User: An arginine flanked by aspartates stands out in a loop of my target, protein pkiA from Dictyostelium discoideum. How does this antibody Fv meet it?

Target: MSESVGNIRIDPRDTIFAKIISGAIPSKKFYDDEYCIAIEDINPQAPVHLLVIPKLAVGGLSDVANVDLEKYKESMGHIMSKIHHIASLKGADSYRLVINEGVLGQQSVRWLHIHILGGRQMNWPPG

Starting Fv: VH: QVQLVESGGGVVRPGRSLRLSCAASGFTFSDYQMNWVRQAPGKGLEWVAYINKVIEREYYRDSVKGRFTISRDDSKNTLYLQMNSLRTEDTAVYYCARGPYPGRTVDDDPTGMAVWGLGTTVTVSS VL: DIVMTQSPLSLSVTPGEPASISCRSSQSLLEPYGYNLLDWYLQKPGHSPQLLIYLASNRASGVPDRFSGSGSGTEYTLKISRVEAEDVGVYYCMQTYDWKPTFGQGTKLEIK

In silico complex, binder last:
Amino acid sequence: MSESVGNIRIDPRDTIFAKIISGAIPSKKFYDDEYCIAIEDINPQAPVHLLVIPKLAVGGLSDVANVDLEKYKESMGHIMSKIHHIASLKGADSYRLVINEGVLGQQSVRWLHIHILGGRQMNWPPG
Amino acid sequence: QVQLVESGGGVVRPGRSLRLSCAASGFTFSDYQMNWVRQAPGKGLEWVAYINKVIEREYYRDSVKGRFTISRDDSKNTLYLQMNSLRTEDTAVYYCARGPYPGRTVDDDPTGMAVWGLGTTVTVSS
Amino acid sequence: DIVMTQSPLSLSVTPGEPASISCRSSQSLLEPYGYNLLDWYLQKPGHSPQLLIYLASNRASGVPDRFSGSGSGTEYTLKISRVEAEDVGVYYCMQTYDWKPTFGQGTKLEIK
């Protein structure tokens, strides 16, 4: 499934991740705290493919001006401090983090999320 | 026991205001999405509004947007509906209903409105 | 708004016989993760609505197994394998695909 956002900004609260975070659809959250959840990607691109999704509704890195900066810093700082722990819950000690931004970055859901890719040798160059 | 009790209904003239309350008990109120649903006499169900704390957003049916305000006070386990500029077509029984639980570790909870109050009647007539 | 259309609007059933209620949506309710965002409710005479089925096919707690839901996309069906007197009431489908939920018109089920 390809979801192109083009030039039209989608309110993150109208996305599938809003439904997951709100409980409108089921999800298997293997990690859940006051700032984020973590789930497995349903179409994995690596033996370990996790999504870390902030509970703060921000569409992507280019939308930071649309949210309270102090809440954003607190949320993202917390999330980054938890990445290694979250990855280890699924057996990944080595991994690559990916944040897709915009159409050329292949962002398919306009709610900020971090991919954790592990369980294999990652290719270089990326992309 | 899980319970929702609505109050604040009554008979008012068009253009007036009413505030409905829904008192919740028997569950952790702050965790749940909460809804108002109405039913005009002899008619079907009509969703009015809901409030979701986790995504910090309120949603309204178009016919009430700008006139009705949904809110909640988690310290009092109470859901509110402030209804301004009432019209005769707003005449209905108004139900409070508990929506989905977002849950940190449980993902099999019902995603629908699993708990309903008994309703409170609002009559708007001249 | 997503329009939900129920058929039939009224149904009269002999006790013990099956019943089937259809619900059609003006657009697909199938979201990319494979969930069909359609619920079924029953409102018995003089009572508040109660959830019967969520996500098209999941029975809510306490709902007898004679109730079943099926369908995908734009077509959904609620089936009662053997109607009992307690099943009398108005059945509603409701979509949650849009952030503004909408109900069908209702189907009144009566006993012959």

Expert: Every structure and binding effect here comes from computation, not measurement. Numbering is sequential along each chain; HC and LC mark the antibody's heavy and light chains, and unprefixed residues are the target's.

That arginine, Arg13, receives backbone hydrogen bonds from HC Tyr59 and LC Trp99, while HC Arg57 forms salt bridges with Asp11 and Asp14. LC Tyr33 and LC Tyr35 together cover the hydrophobic Ile16, Ile20, Ile25, Pro26 and Ile42. This Fv is the template until a mutant improves on it.

User: What does HC Arg57→Tyr/LC Leu55→Tyr/LC Trp99→Leu do?

Expert: Predicted affinity decreases. The original side chains supply the salt bridges, a contact with Pro26 and broad packing around Arg13. The mutant cannot be placed reliably, so the cause is unresolved.

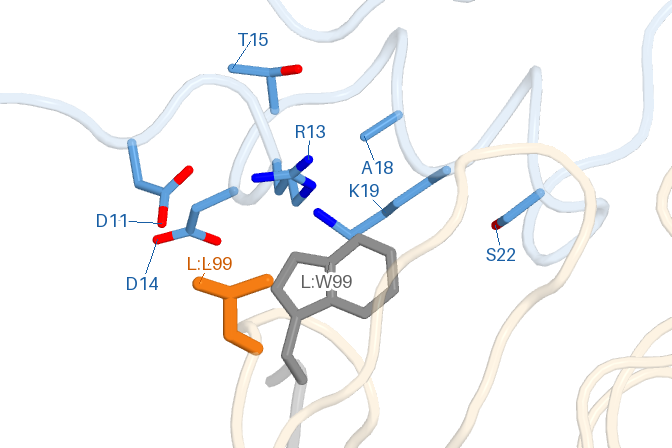
LC Trp99→Leu near Arg13, Asp14, Ala18 and Lys19, with the old side chain gray, the new one orange and target residues blue. Throughout, dashed lines are the polar contacts of just the one model drawn; the text counts only contacts that most of the models share.

User: And LC Tyr35→Ala?

Expert: Computed binding holds steady. Alanine gives up the ring's contacts with Ile25 and Pro26, but new HC hydrogen bonds to the Ser22 and Lys29 backbones may compensate.

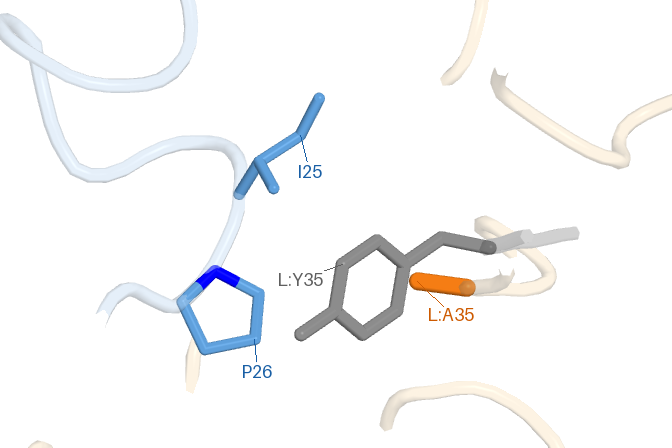
LC Tyr35→Ala beside Ile25 and Pro26.

User: What about HC Pro102→Gln/LC Trp99→Tyr?

Expert: There is a large predicted loss. In the template, the proline rests on Ser22 and the tryptophan touches Arg13, Asp14, Ala18 and Lys19. No trustworthy structure shows what their replacements do.

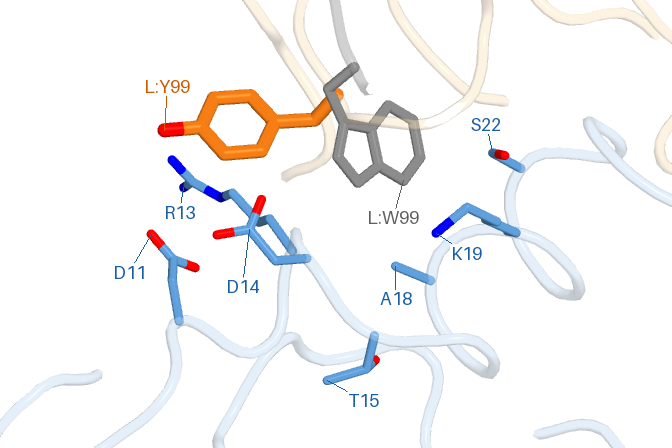
LC Trp99→Tyr near Arg13, Asp14 and Lys19.

User: How does HC Pro102→Asp fare?

Expert: The predicted effect is neutral. Aspartate still lies against Ser22, suggesting that this contact does not require proline's ring.

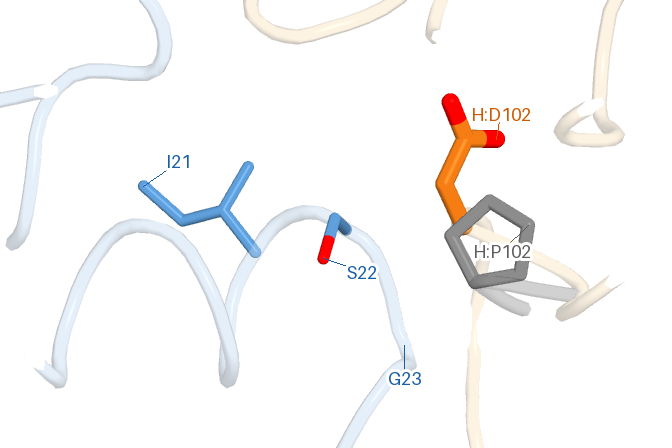
HC Pro102→Asp beside Ile21, Ser22 and Gly23.

User: And HC Gly103→Met/LC Glu31→Asp?

Expert: Predicted affinity hardly moves. Methionine reaches Lys55, whereas glycine only grazes Lys29 and Asp32, but the shorter aspartate loosens the contact with Ile16. These changes may offset each other.

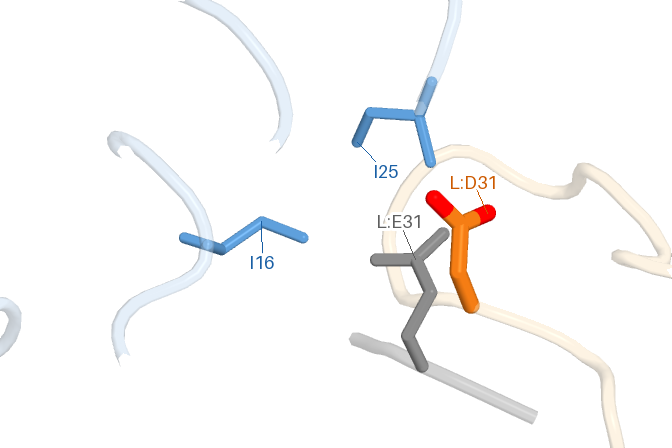
LC Glu31→Asp near Ile16 and Ile25.

User: What happens with HC Asn52→Asp/LC Trp99→Tyr?

Expert: This mutant is predicted to bind slightly more tightly and becomes the template. HC residue 52 only brushes Ser22 either way, and tyrosine keeps just the Asp14 contact of the larger tryptophan. The contacts do not explain the gain.

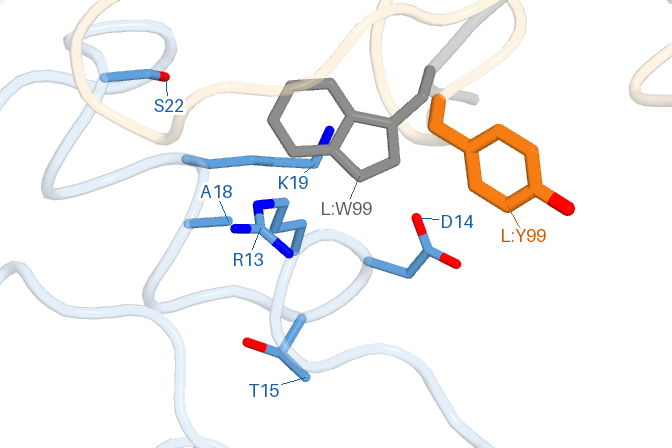
LC Trp99→Tyr beside Arg13, Asp14, Ala18 and Lys19.

User: On that template, what of HC Arg57→Tyr/LC Glu31→Asp/LC Tyr99→Ile?

Expert: Computed binding is about the same, so the template stays. HC Tyr57 loses the salt bridges but hydrogen-bonds to the Arg13 backbone and meets Ala18, perhaps an even trade. The LC substitutions preserve contacts with Ile16 and Asp14.

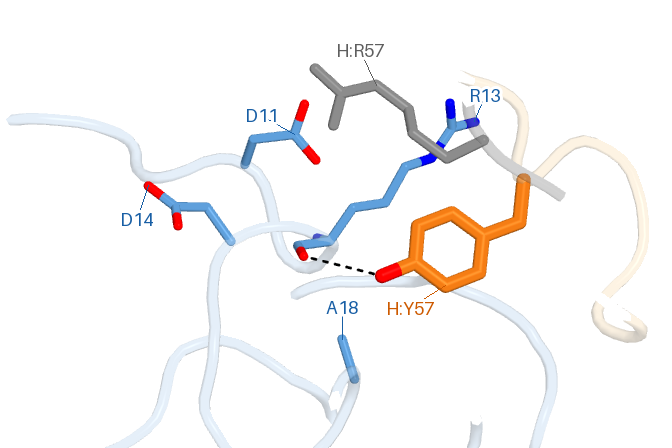
HC Arg57→Tyr among Asp11, Arg13, Asp14 and Ala18.

User: And HC Val54→Ile/HC Pro102→Gln/HC Asp107→Thr?

Expert: Predicted affinity increases, and all three substitutions enter the template. The larger isoleucine extends valine's contact with Ile21 to Ser22 and Lys55. Glutamine stays against Ser22 and hydrogen-bonds to its backbone, replacing proline's backbone bond to Lys29. HC residue 107 has no stable contact before or after.

Better coverage of Ser22 may help, though no substitution is isolated. HC Gln102 with LC Tyr99 gives a large predicted loss in the starting Fv, so context appears to matter.

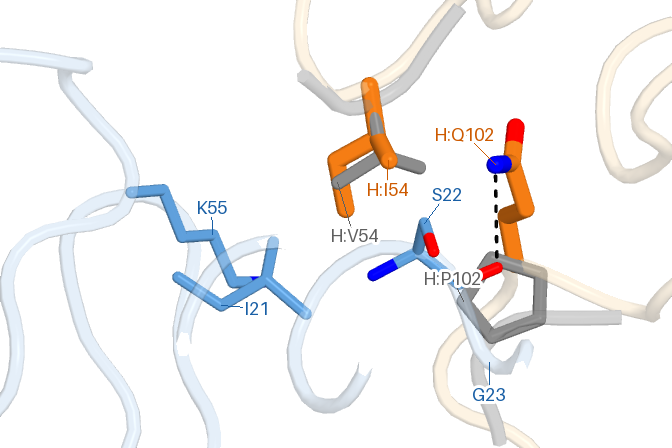
HC Val54→Ile/HC Pro102→Gln near Ile21, Ser22, Gly23 and Lys55.

User: What does HC Arg104→Ser do?

Expert: Computed binding goes down sharply. Arginine lies along Asp32 and Asp33, while serine scarcely reaches Asp32 and Lys55. A long, positive side chain probably suits this acidic patch despite the nearby Lys55. The salt bridge from HC Arg57 to Asp14 also disappears.

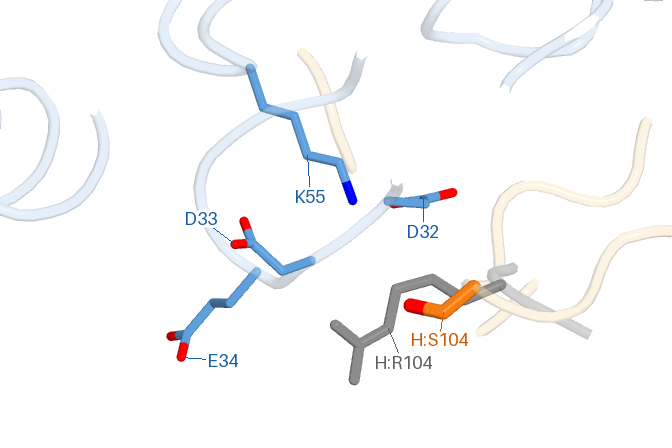
HC Arg104→Ser facing Asp32, Asp33, Glu34 and Lys55.

User: How about LC Tyr35→Val/LC Tyr97→Asp?

Expert: The predicted effect is negative. Aspartate keeps the backbone hydrogen bond to Lys19 and adds a salt bridge, but valine loses Pro26, and HC contacts with Ser22 and Ala24 slip. Since alanine is tolerated at LC position 35 in the starting Fv, losing that ring may not be the whole cause.

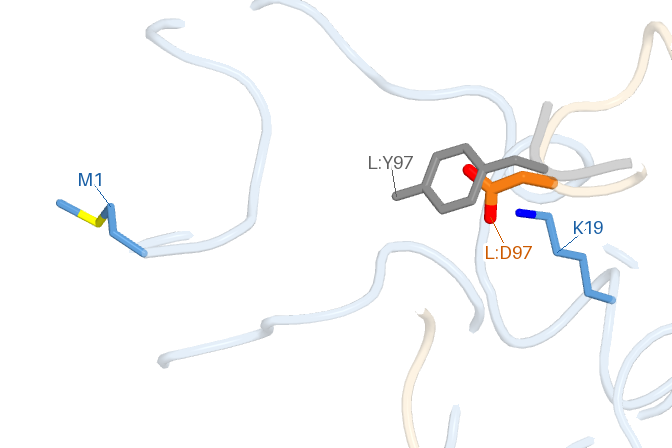
LC Tyr97→Asp with Met1 and Lys19.

User: And HC Ile54→Leu/LC Pro32→Arg?

Expert: The pair is predicted to bind more weakly. Leucine keeps Ile21 but loses Ser22 and Lys55, while arginine settles against Ile16, which proline only skims. Isoleucine's branching may fit better, but either substitution could be responsible.

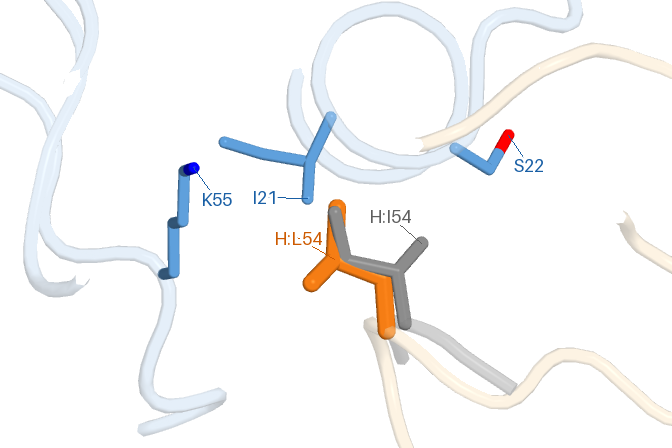
HC Ile54→Leu near Ile21, Ser22 and Lys55.

User: What follows from HC Arg57→Ile?

Expert: Predicted affinity decreases. Isoleucine still touches Arg13 but cannot pair with Asp11 or Asp14. Unlike tyrosine, it offers no side-chain hydrogen bond in exchange, so this position seems to prefer some polar interaction.

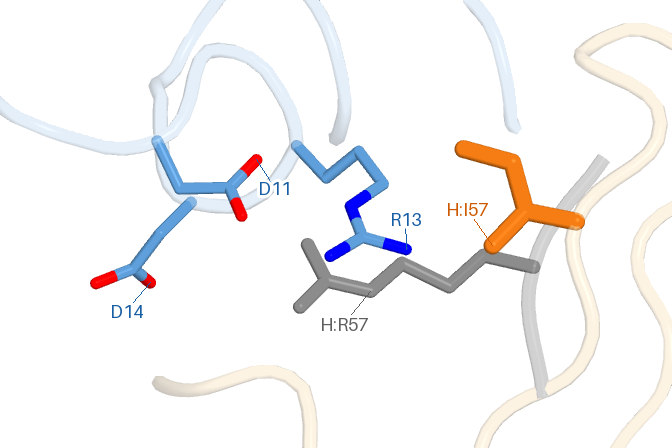
HC Arg57→Ile beside Asp11, Arg13 and Asp14.

User: And HC Pro100→Leu?

Expert: Computed binding is essentially unchanged. Leucine adds Ser22 to proline's contacts with Gly23 and Ala24, but HC Gln102 stops packing against Ser22 and HC Thr111 leaves Ala24. Packing seems merely redistributed.

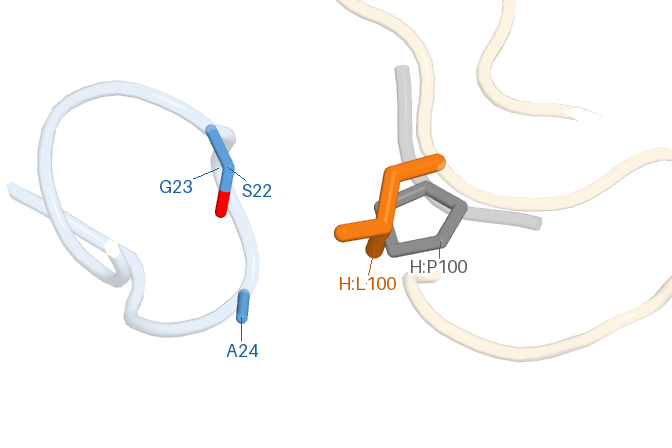
HC Pro100→Leu along Ser22, Gly23 and Ala24.

User: What about LC Asp98→Lys?

Expert: There is no clear predicted gain or loss. Aspartate hardly meets Lys19, and lysine leans on Asp14 without forming a salt bridge. Meanwhile HC Ile55 loses its hold on Arg13, possibly cancelling any benefit.

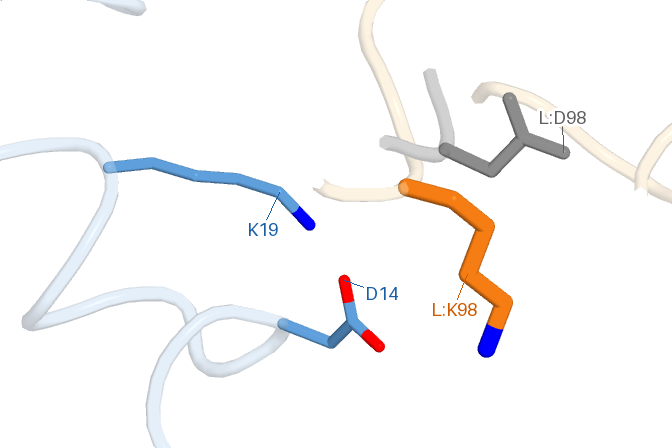
LC Asp98→Lys near Asp14 and Lys19.

User: How does HC Asp52→Ser/LC Tyr35→Ile/LC Thr96→Asp fare?

Expert: It is predicted to bind far more weakly. The original residues respectively graze Ser22, cover Pro26 and make a backbone hydrogen bond to Lys19. The mutant's placement is too uncertain to show which change matters.

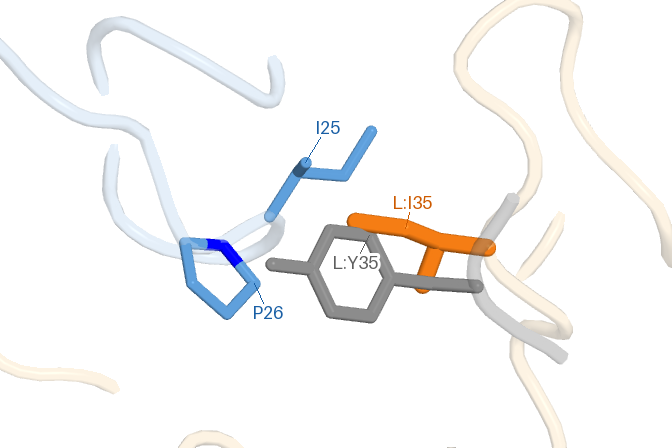
LC Tyr35→Ile beside Ile25 and Pro26.

User: And HC Asp52→His?

Expert: Computed binding goes down. Neither residue makes much contact with Ser22, but nearby HC Ile54 loses Ser22 and HC Ile55 loses Arg13. The bulkier ring may act indirectly by shifting this antibody loop.

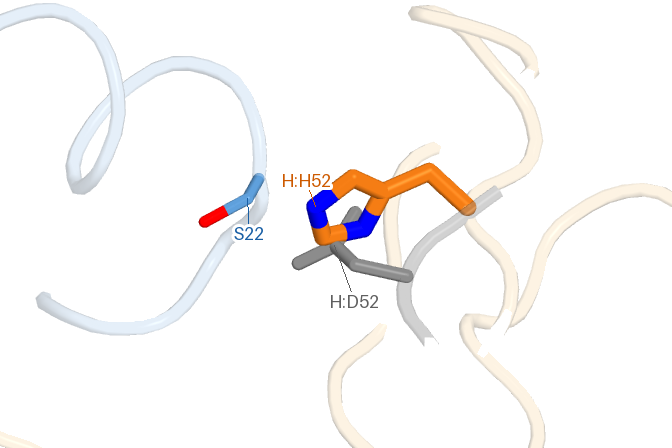
HC Asp52→His near Ser22.

User: What does HC Gln102→His do?

Expert: The predicted effect is positive, and histidine joins the template. It stays against Ser22 without glutamine's hydrogen bond to the backbone. Its flat ring may fit better, but no new contact accounts for the gain.

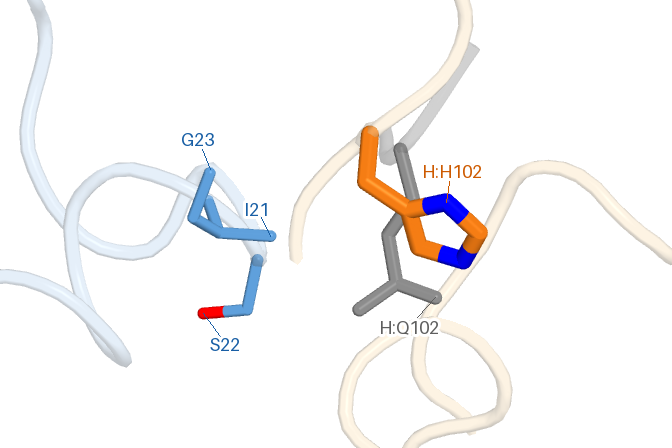
HC Gln102→His beside Ile21, Ser22 and Gly23.

User: Which design is best overall?

Expert: This latest template: VH: QVQLVESGGGVVRPGRSLRLSCAASGFTFSDYQMNWVRQAPGKGLEWVAYIDKIIEREYYRDSVKGRFTISRDDSKNTLYLQMNSLRTEDTAVYYCARGPYHGRTVTDDPTGMAVWGLGTTVTVSS VL: DIVMTQSPLSLSVTPGEPASISCRSSQSLLEPYGYNLLDWYLQKPGHSPQLLIYLASNRASGVPDRFSGSGSGTEYTLKISRVEAEDVGVYYCMQTYDYKPTFGQGTKLEIK

It carries HC Asn52→Asp/HC Val54→Ile/HC Pro102→His/HC Asp107→Thr/LC Trp99→Tyr and is predicted to bind far more tightly than the starting Fv, with moderate confidence in the modelled interface.

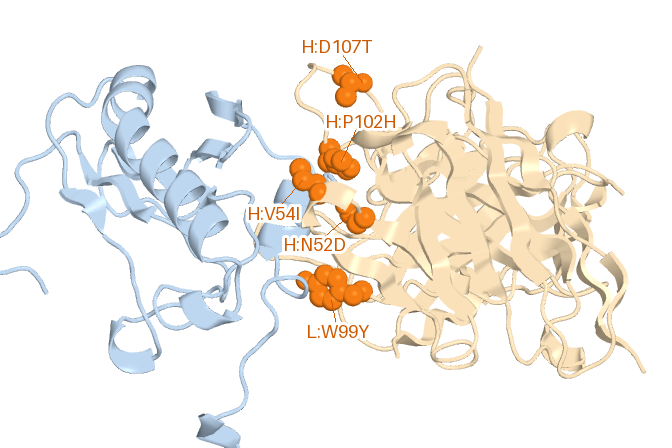
The whole final complex, with the target pale blue, the binder pale orange and side chains that differ from the start as orange spheres.

User: So what does this target want from a binder?

Expert: The predictions favor arginine at both acidic patches: HC Arg104 against Asp32 and Asp33, and HC Arg57 bridging Asp11 and Asp14, although tyrosine is tolerated at the latter in one combination. Around Ile21 and Ser22, they favor branched, hydrophobic HC Ile54 and the ring of HC His102, with small, polar HC Asp52 nearby.

HC Ile55, HC Tyr59 and LC Tyr99 hold the Arg13 loop through hydrogen bonds and packing. Aromatic LC Tyr33 and aliphatic LC Leu37 and LC Leu55 cover the hydrophobic surface, though none is tested alone. HC position 100 accepts proline or leucine.

The predictions argue against shortening HC Arg104 to serine, placing a purely hydrophobic residue at HC position 57, or adding histidine's bulk at HC position 52. They also caution against chasing an extra salt bridge while packing around Ser22 and Ala24 slips away.